Interviewer: What is the target, and where does the binder sit?

Designer: It is a DUF167 domain-containing protein from a Candidatus Aenigmatarchaeota archaeon. A 65-residue minibinder lays two helices across its strands and neighbouring loops. Every structure and every verdict on binding here is computed, not measured.

Interviewer: The target sequence is: MKVYFMFKPCKTDAAFEIVPQGKLDRKKLIKIILDEFGGKILTDADFLTLIDIGQAKISVSKNNKIMIRGIKEEEKAREVANRIMKHFLH

The starting binder is: PPLAALKRYYRKTFKTFEKAFERLEENEDEDDDDEETTTALEFAIVRAIEEFADRYRRMLAALEA

In silico complex, binder last:
């Protein structure tokens, strides 16, 4: 199945959200983020993992919702999301 | 001991965040789809977790030094 995602900015701050169509392997997702961007895990809990990649912070929820914070330009945030999600496309 | 107390405080506070996130998931399931409010609450919770994790990390480093 294809993975579906969308961007939507938050009203109060520059943040972008990715909602995949189906369940992703969360541990694989976290490894991919670290491989693509480097950085460190700030919090690793069952309901939420928070990763600092330097220029942005990425969170992964247990429902595979991904939030990217700290990038003001949509194009750059979309590129970050695409680099992550390409590993889940056929 | 201060380290054990700090770790207990971290776990307790994190459980509060977990409950808040579970409530957001319940709203999503009920399909009363105020997406704007749900997104704002998710953002607020993630921001609070970020600030808390940063403070915890600084306090932990100070105790271990």
């Amino acid at each position: 199945m294809k993975v579906y995602f969308m961007f939507k900015p938050c009203k109060t701050d520059a943040a972008f959200e990715i909602v995949p169509q189906g369940k992703l392997d969360r541990k694989k997702l976290i490894k991919i983020i670290l491989d693509e961007f480097g950085g460190k895990i700030l919090t690793d809990a069952d309901f939420l993992t928070l990763i600092d990649i330097g220029q942005a912070k990425i969170s992964v929820s247990k429902n595979n919702k991904i939030m990217i914070r700290g990038i003001k330009e949509e194009e750059k945030a979309r590129e970050v999301a695409n680099r992550i999600m390409k590993h889940f496309l056929h | 001991p201060p380290l054990a107390a700090l770790k207990r405080y971290y776990r307790k506070t994190f459980k509060t965040f977990e409950k808040a996130f579970e409530r957001l998931e319940e709203n999503e399931d009920e399909d009363d789809d105020d997406e704007e409010t749900t997104t704002a609450l998710e953002f607020a919770i993630v921001r609070a977790i970020e600030e808390f994790a940063d403070r915890y990390r600084r306090m932990l480093a100070a105790l271990e030094a």

What happens to binding with the edit F43Q?

Designer: It is predicted to decrease, so the starting design remains the incumbent, our best so far. Phe43, on the binder's second helix, rests against target Cys10, Asp13, Ala15, Met67 and Arg69. The mutant cannot be placed reliably, perhaps because glutamine lacks the ring's broad nonpolar face.

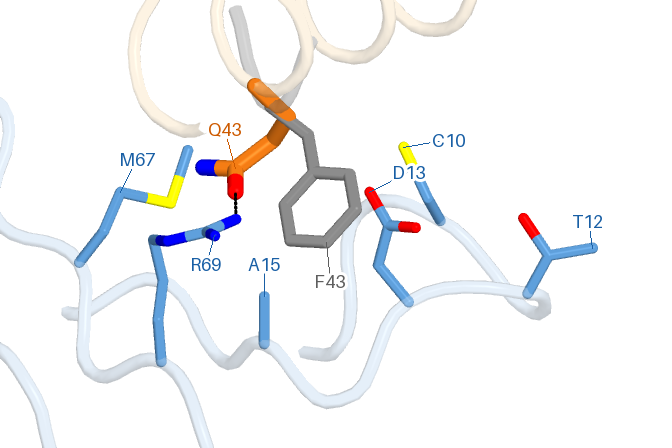
F43Q near target Ala15, Met67 and Arg69, with the old side chain gray, the new orange and target residues blue. In every panel, a dashed line is a polar contact in that particular model; some don't hold up in repeat predictions, and the text doesn't count them.

Interviewer: Any binding penalty from A53I?

Designer: None; it's a predicted bonus, and this mutant becomes the incumbent. On the second helix, Ala53 only grazes target Thr43, whereas isoleucine packs against it, probably filling spare room. Binder Glu25 also stops packing against target Asn63.

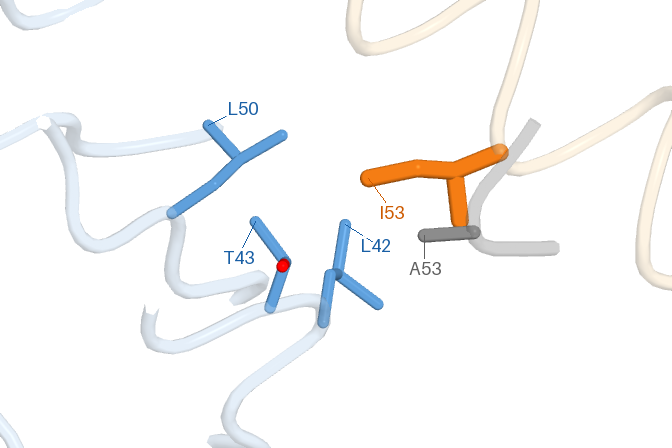
A53I beside target Leu42, Thr43 and Leu50.

Interviewer: Does R47E give better affinity than the incumbent has?

Designer: No, about equal predicted affinity, so Arg47 stays. Its salt bridge from the second helix to target Asp13 gives way to neighbouring negative charges. Glutamate does lie against target Arg69, which may compensate.

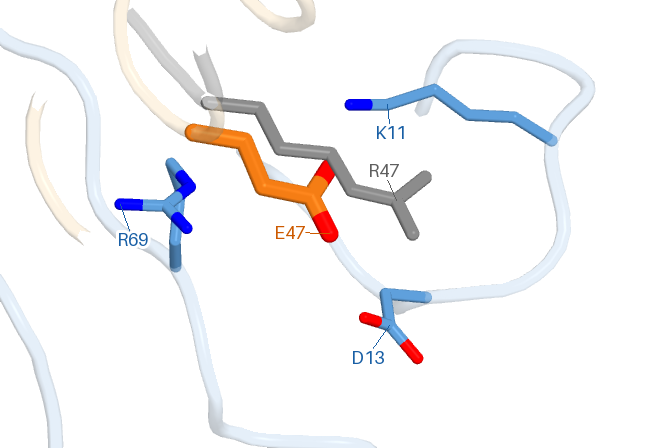
R47E with target Asp13 and Arg69.

Interviewer: Is E36L bad news for binding?

Designer: Neither good nor bad in the model, and it isn't kept. Second-helix Glu36 just brushes target Phe7, and leucine finds no lasting partner. Binder Ile53 picks up target Leu42, without evident benefit.

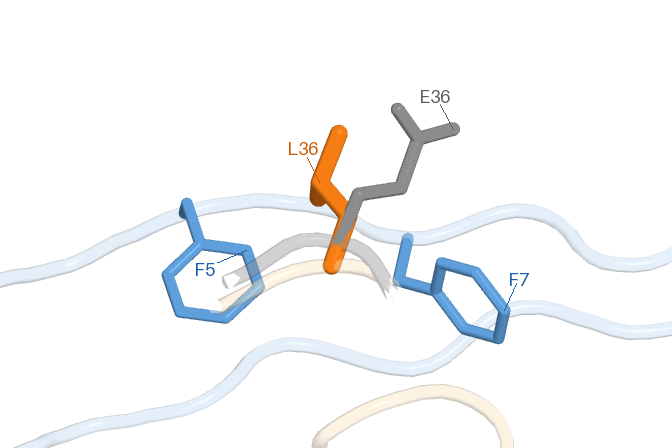
E36L near target Phe5 and Phe7.

Interviewer: How would you describe the impact of I53F?

Designer: Negative, by prediction, so Ile53 stays. Both side chains meet target Thr43, so the contacts don't explain it. A rigid ring may fit this space less well.

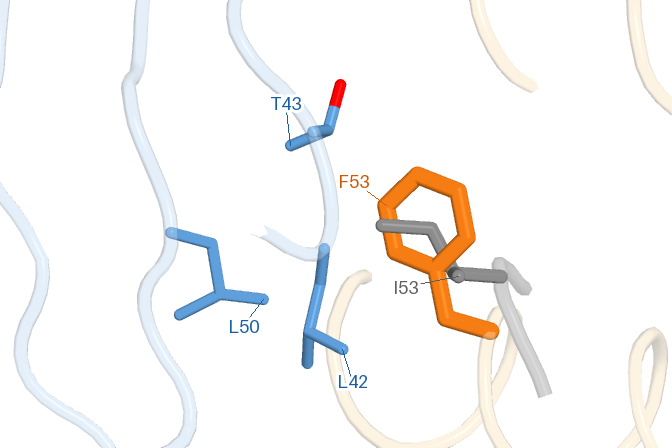
I53F beside target Leu42, Thr43 and Leu50.

Interviewer: What happens with E18L/E35D?

Designer: Predicted binding falls sharply, and both edits are dropped. First-helix Glu18 leans on target Phe47, while second-helix Glu35 has no stable contact in the incumbent. The mutant's placement is uncertain, and neither edit can be blamed separately.

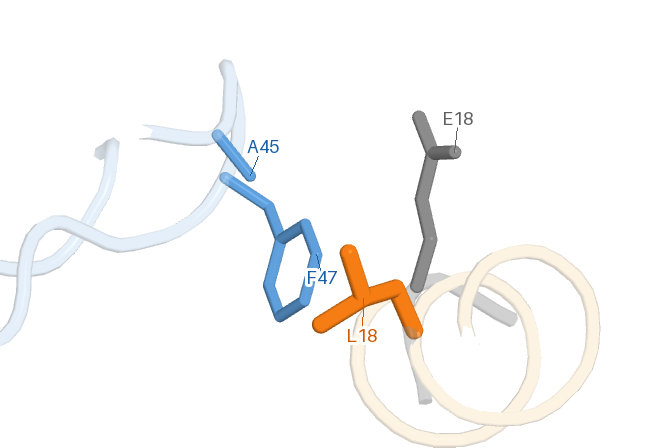
E18L overlaid on the earlier design's pose, near target Ala45 and Phe47.

Interviewer: Any penalty from E50T?

Designer: Yes, a computed penalty, so Glu50 stays. From the second helix it touches target Leu50 and forms salt bridges with target Lys57 and Arg69. Short, neutral threonine cannot make such bridges, which may be why no dependable pose emerges.

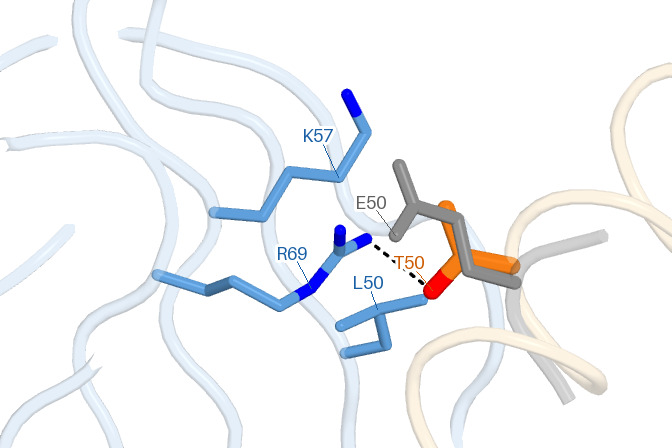
E50T with target Leu50, Lys57 and Arg69.

Interviewer: Does T38V improve affinity?

Designer: No, modelled affinity is about equal, and the incumbent stands. Valine swaps a hydroxyl for a methyl at this second-helix position, and neither residue consistently reaches the target.

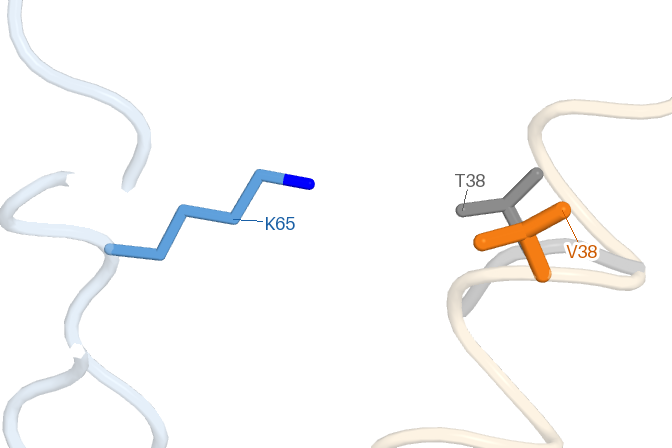
T38V near target Lys65.

Interviewer: Is N27L bad news?

Designer: No, it's predicted good news, and it is carried forward. Neither residue holds a target contact, but neighbouring binder Glu28 gains a hydrogen bond to target Asn63. Leucine favors helices more than asparagine does, so it may steady this end of the first helix.

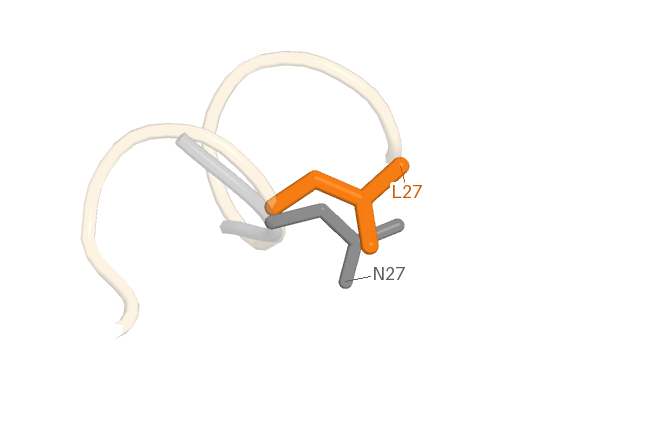
N27L, with no target residue close enough to draw.

Interviewer: What is the impact of E25M/E42Q?

Designer: Positive, by prediction, giving a new incumbent. Binder position 25 trades a salt bridge with target Lys62 for packing against Lys62 and Asn63. On the second helix, Gln42 hydrogen-bonds to target Asn63, giving up glutamate's bridge to Lys65 and contact with Met67, but also its likely repulsion from Glu17.

Elsewhere, binder Thr39 gains a hydrogen bond to target Lys65, and binder Phe21 exchanges target Leu48 for Ser61. Binder Phe17 leaves target Phe47, and binder Glu22 nears the like-charged target Asp46. Neither edit can take the credit alone.

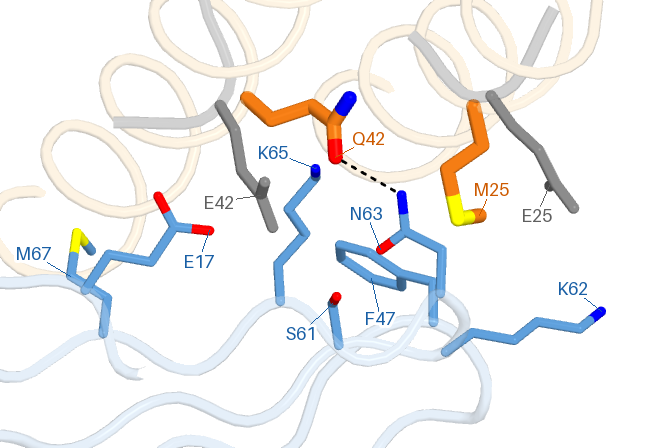
E25M/E42Q among target Glu17, Lys62, Asn63 and Lys65.

Interviewer: What happens with F21Y?

Designer: Computed binding decreases, so Phe21 stays on the first helix. Tyrosine keeps the packing against target Phe47 and Ser61 and adds hydrogen bonds to Ser61 and Asn63. Those contacts don't account for the loss; possibly they fail to repay stripping water from the hydroxyl.

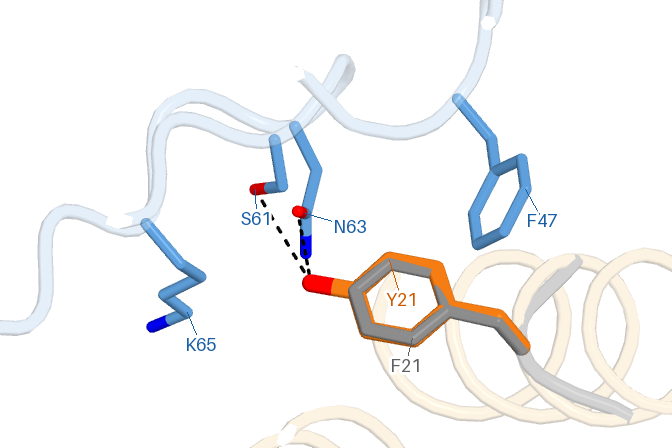
F21Y beside target Phe47, Ser61 and Asn63.

Interviewer: Any penalty from E50R?

Designer: Yes, a large predicted one, and it is discarded. Glu50 lies along target Leu50, Lys57 and Arg69, now bridging only to Arg69. The mutant has no convincing placement, plausibly because it brings positive charge to a positive patch.

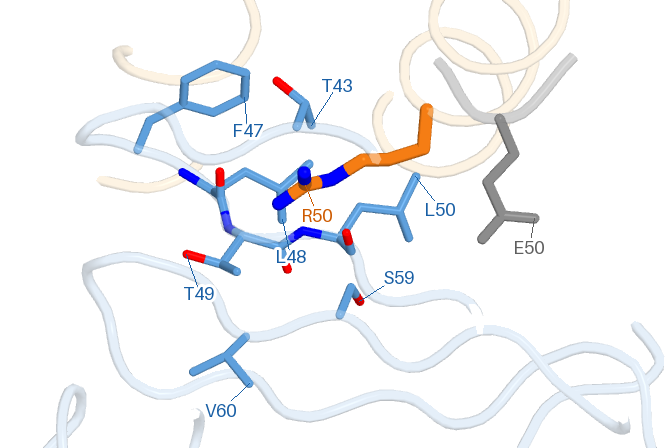
E50R overlaid on the earlier design's pose, near target Leu48, Leu50 and Ser59.

Interviewer: Does I53G give better affinity?

Designer: No, far poorer predicted affinity, so Ile53 remains. Its packing against target Leu42 and Thr43 disappears with the side chain, and glycine may also loosen the helix.

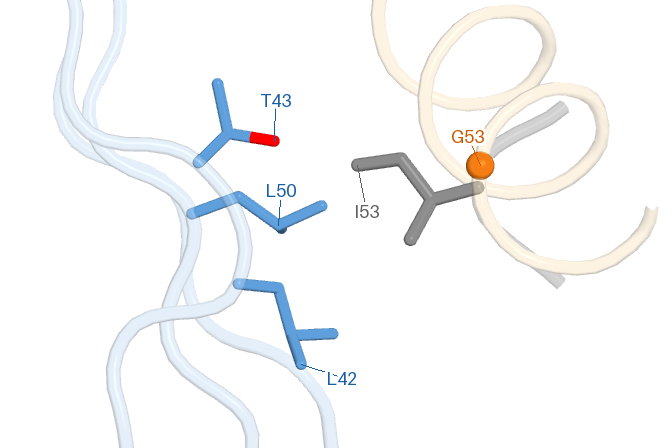
I53G beside target Leu42, Thr43 and Leu50.

Interviewer: Is F43K bad news?

Designer: Yes, very bad news in the model, and Phe43 stays. In this incumbent the ring meets target Glu17 and Met67. Lysine could in principle pair with Glu17, yet no trustworthy pose appears. As with glutamine, lost nonpolar surface is a likely cause.

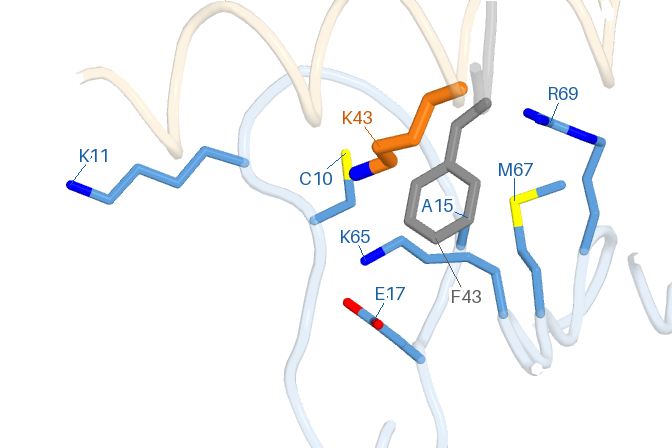
F43K overlaid on the earlier design's pose, near target Glu17, Met67 and Arg69.

Interviewer: How would you describe the impact of E50M?

Designer: Strongly negative, by prediction, so it is dropped. Methionine could offer packing against target Leu50 but no salt bridge to Arg69, and the complex is left uncertain. All three replacements remove the negative charge, suggesting that it matters here.

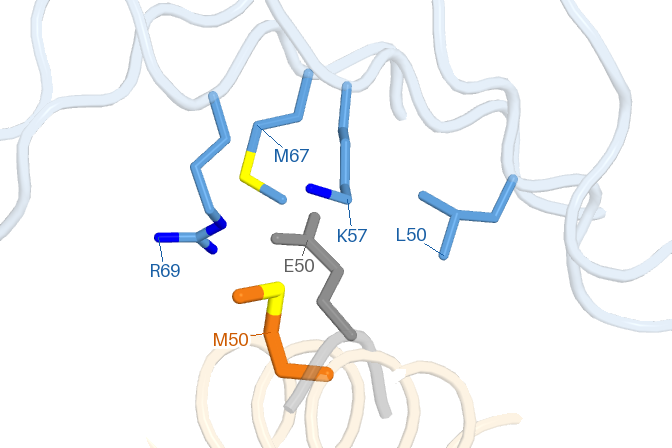
E50M overlaid on the earlier design's pose, near target Leu50, Lys57 and Arg69.

Interviewer: What happens with T39S?

Designer: Predicted binding increases, and this mutant takes over. On the second helix, threonine packs against and hydrogen-bonds to target Lys65; serine bonds to target Glu17 instead. Binder Tyr10 and Gln42 gain hydrogen bonds to target Thr43 and Ser61 respectively, and binder Phe21 reaches target Asn63. Binder Glu22 moves clear of target Asp46, though binder Val46 loses target Leu48. Removing a methyl may let the helices settle differently.

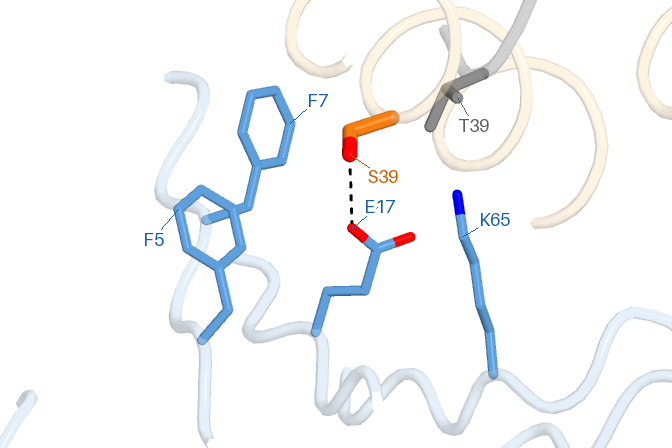
T39S with target Glu17 and Lys65.

Interviewer: Any penalty from T37E?

Designer: Yes, a heavy computed penalty, so Thr37 stays. This second-helix residue has no regular target partner, and the mutant cannot be positioned with confidence, so the contacts offer no explanation.

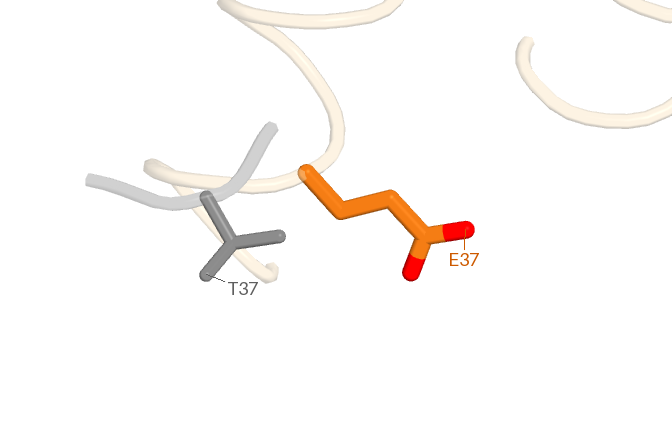
T37E, with no target residue near enough to show.

Interviewer: Does S39H give better affinity than the incumbent has?

Designer: No, much poorer predicted affinity, and Ser39 stays. Histidine hydrogen-bonds to target Glu17 and Lys65, binder Phe43 gains a backbone hydrogen bond with target Arg69, and binder Val46 regains target Leu48. But the contacts that binder Tyr10, Phe21 and Gln42 gained with serine vanish, and binder Glu22 again approaches target Asp46. The bulkier residue may win local bonds at the expense of the overall fit.

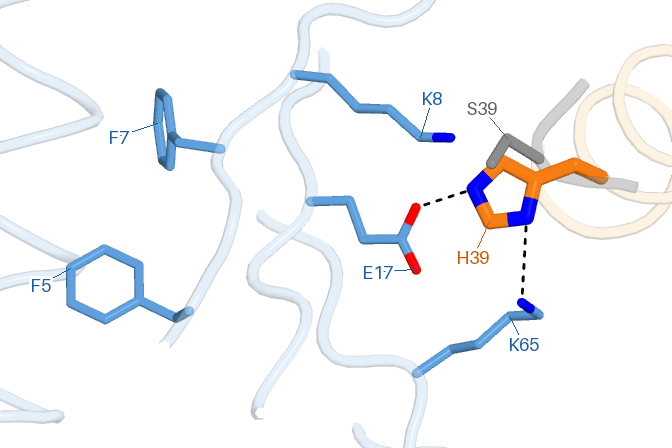
S39H near target Phe7, Glu17 and Lys65.

Interviewer: Which design comes out best overall?

Designer: The one carrying E25M/N27L/T39S/E42Q/A53I. It is predicted to bind far better than the start, with a confidently modelled interface.

Its sequence is: PPLAALKRYYRKTFKTFEKAFERLMELEDEDDDDEETTSALQFAIVRAIEEFIDRYRRMLAALEA

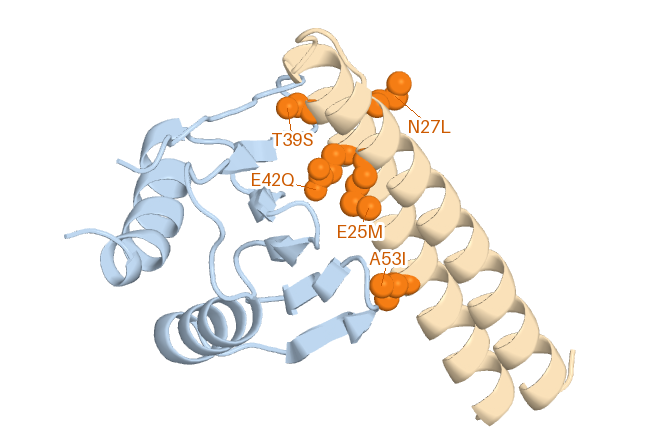
The final complex, target pale blue and binder pale orange, with side chains changed from the start as orange spheres.

Interviewer: So what does this target want from a binder?

Designer: The predictions favor a nonpolar core with well-placed polar partners. Binder Phe14, Phe17, Phe21 and Ile49 gather around target Phe47, while binder Phe43 and Val46 cover target Met67 and Arg69. Binder position 50 does best with glutamate facing target Arg69, position 53 with isoleucine against target Thr43, and position 39 with a small serine bonding to target Glu17. Binder Met25 and Gln42 are favored as a pair near target Asn63, and binder Leu27 seems to help indirectly.

On the binder, the predictions argue against polar replacements for Phe43, removing Glu50's negative charge, glycine or phenylalanine at 53, glutamate at 37, and E18L/E35D together. They also disfavor tyrosine at 21 and histidine at 39, even though each adds hydrogen bonding at its own position.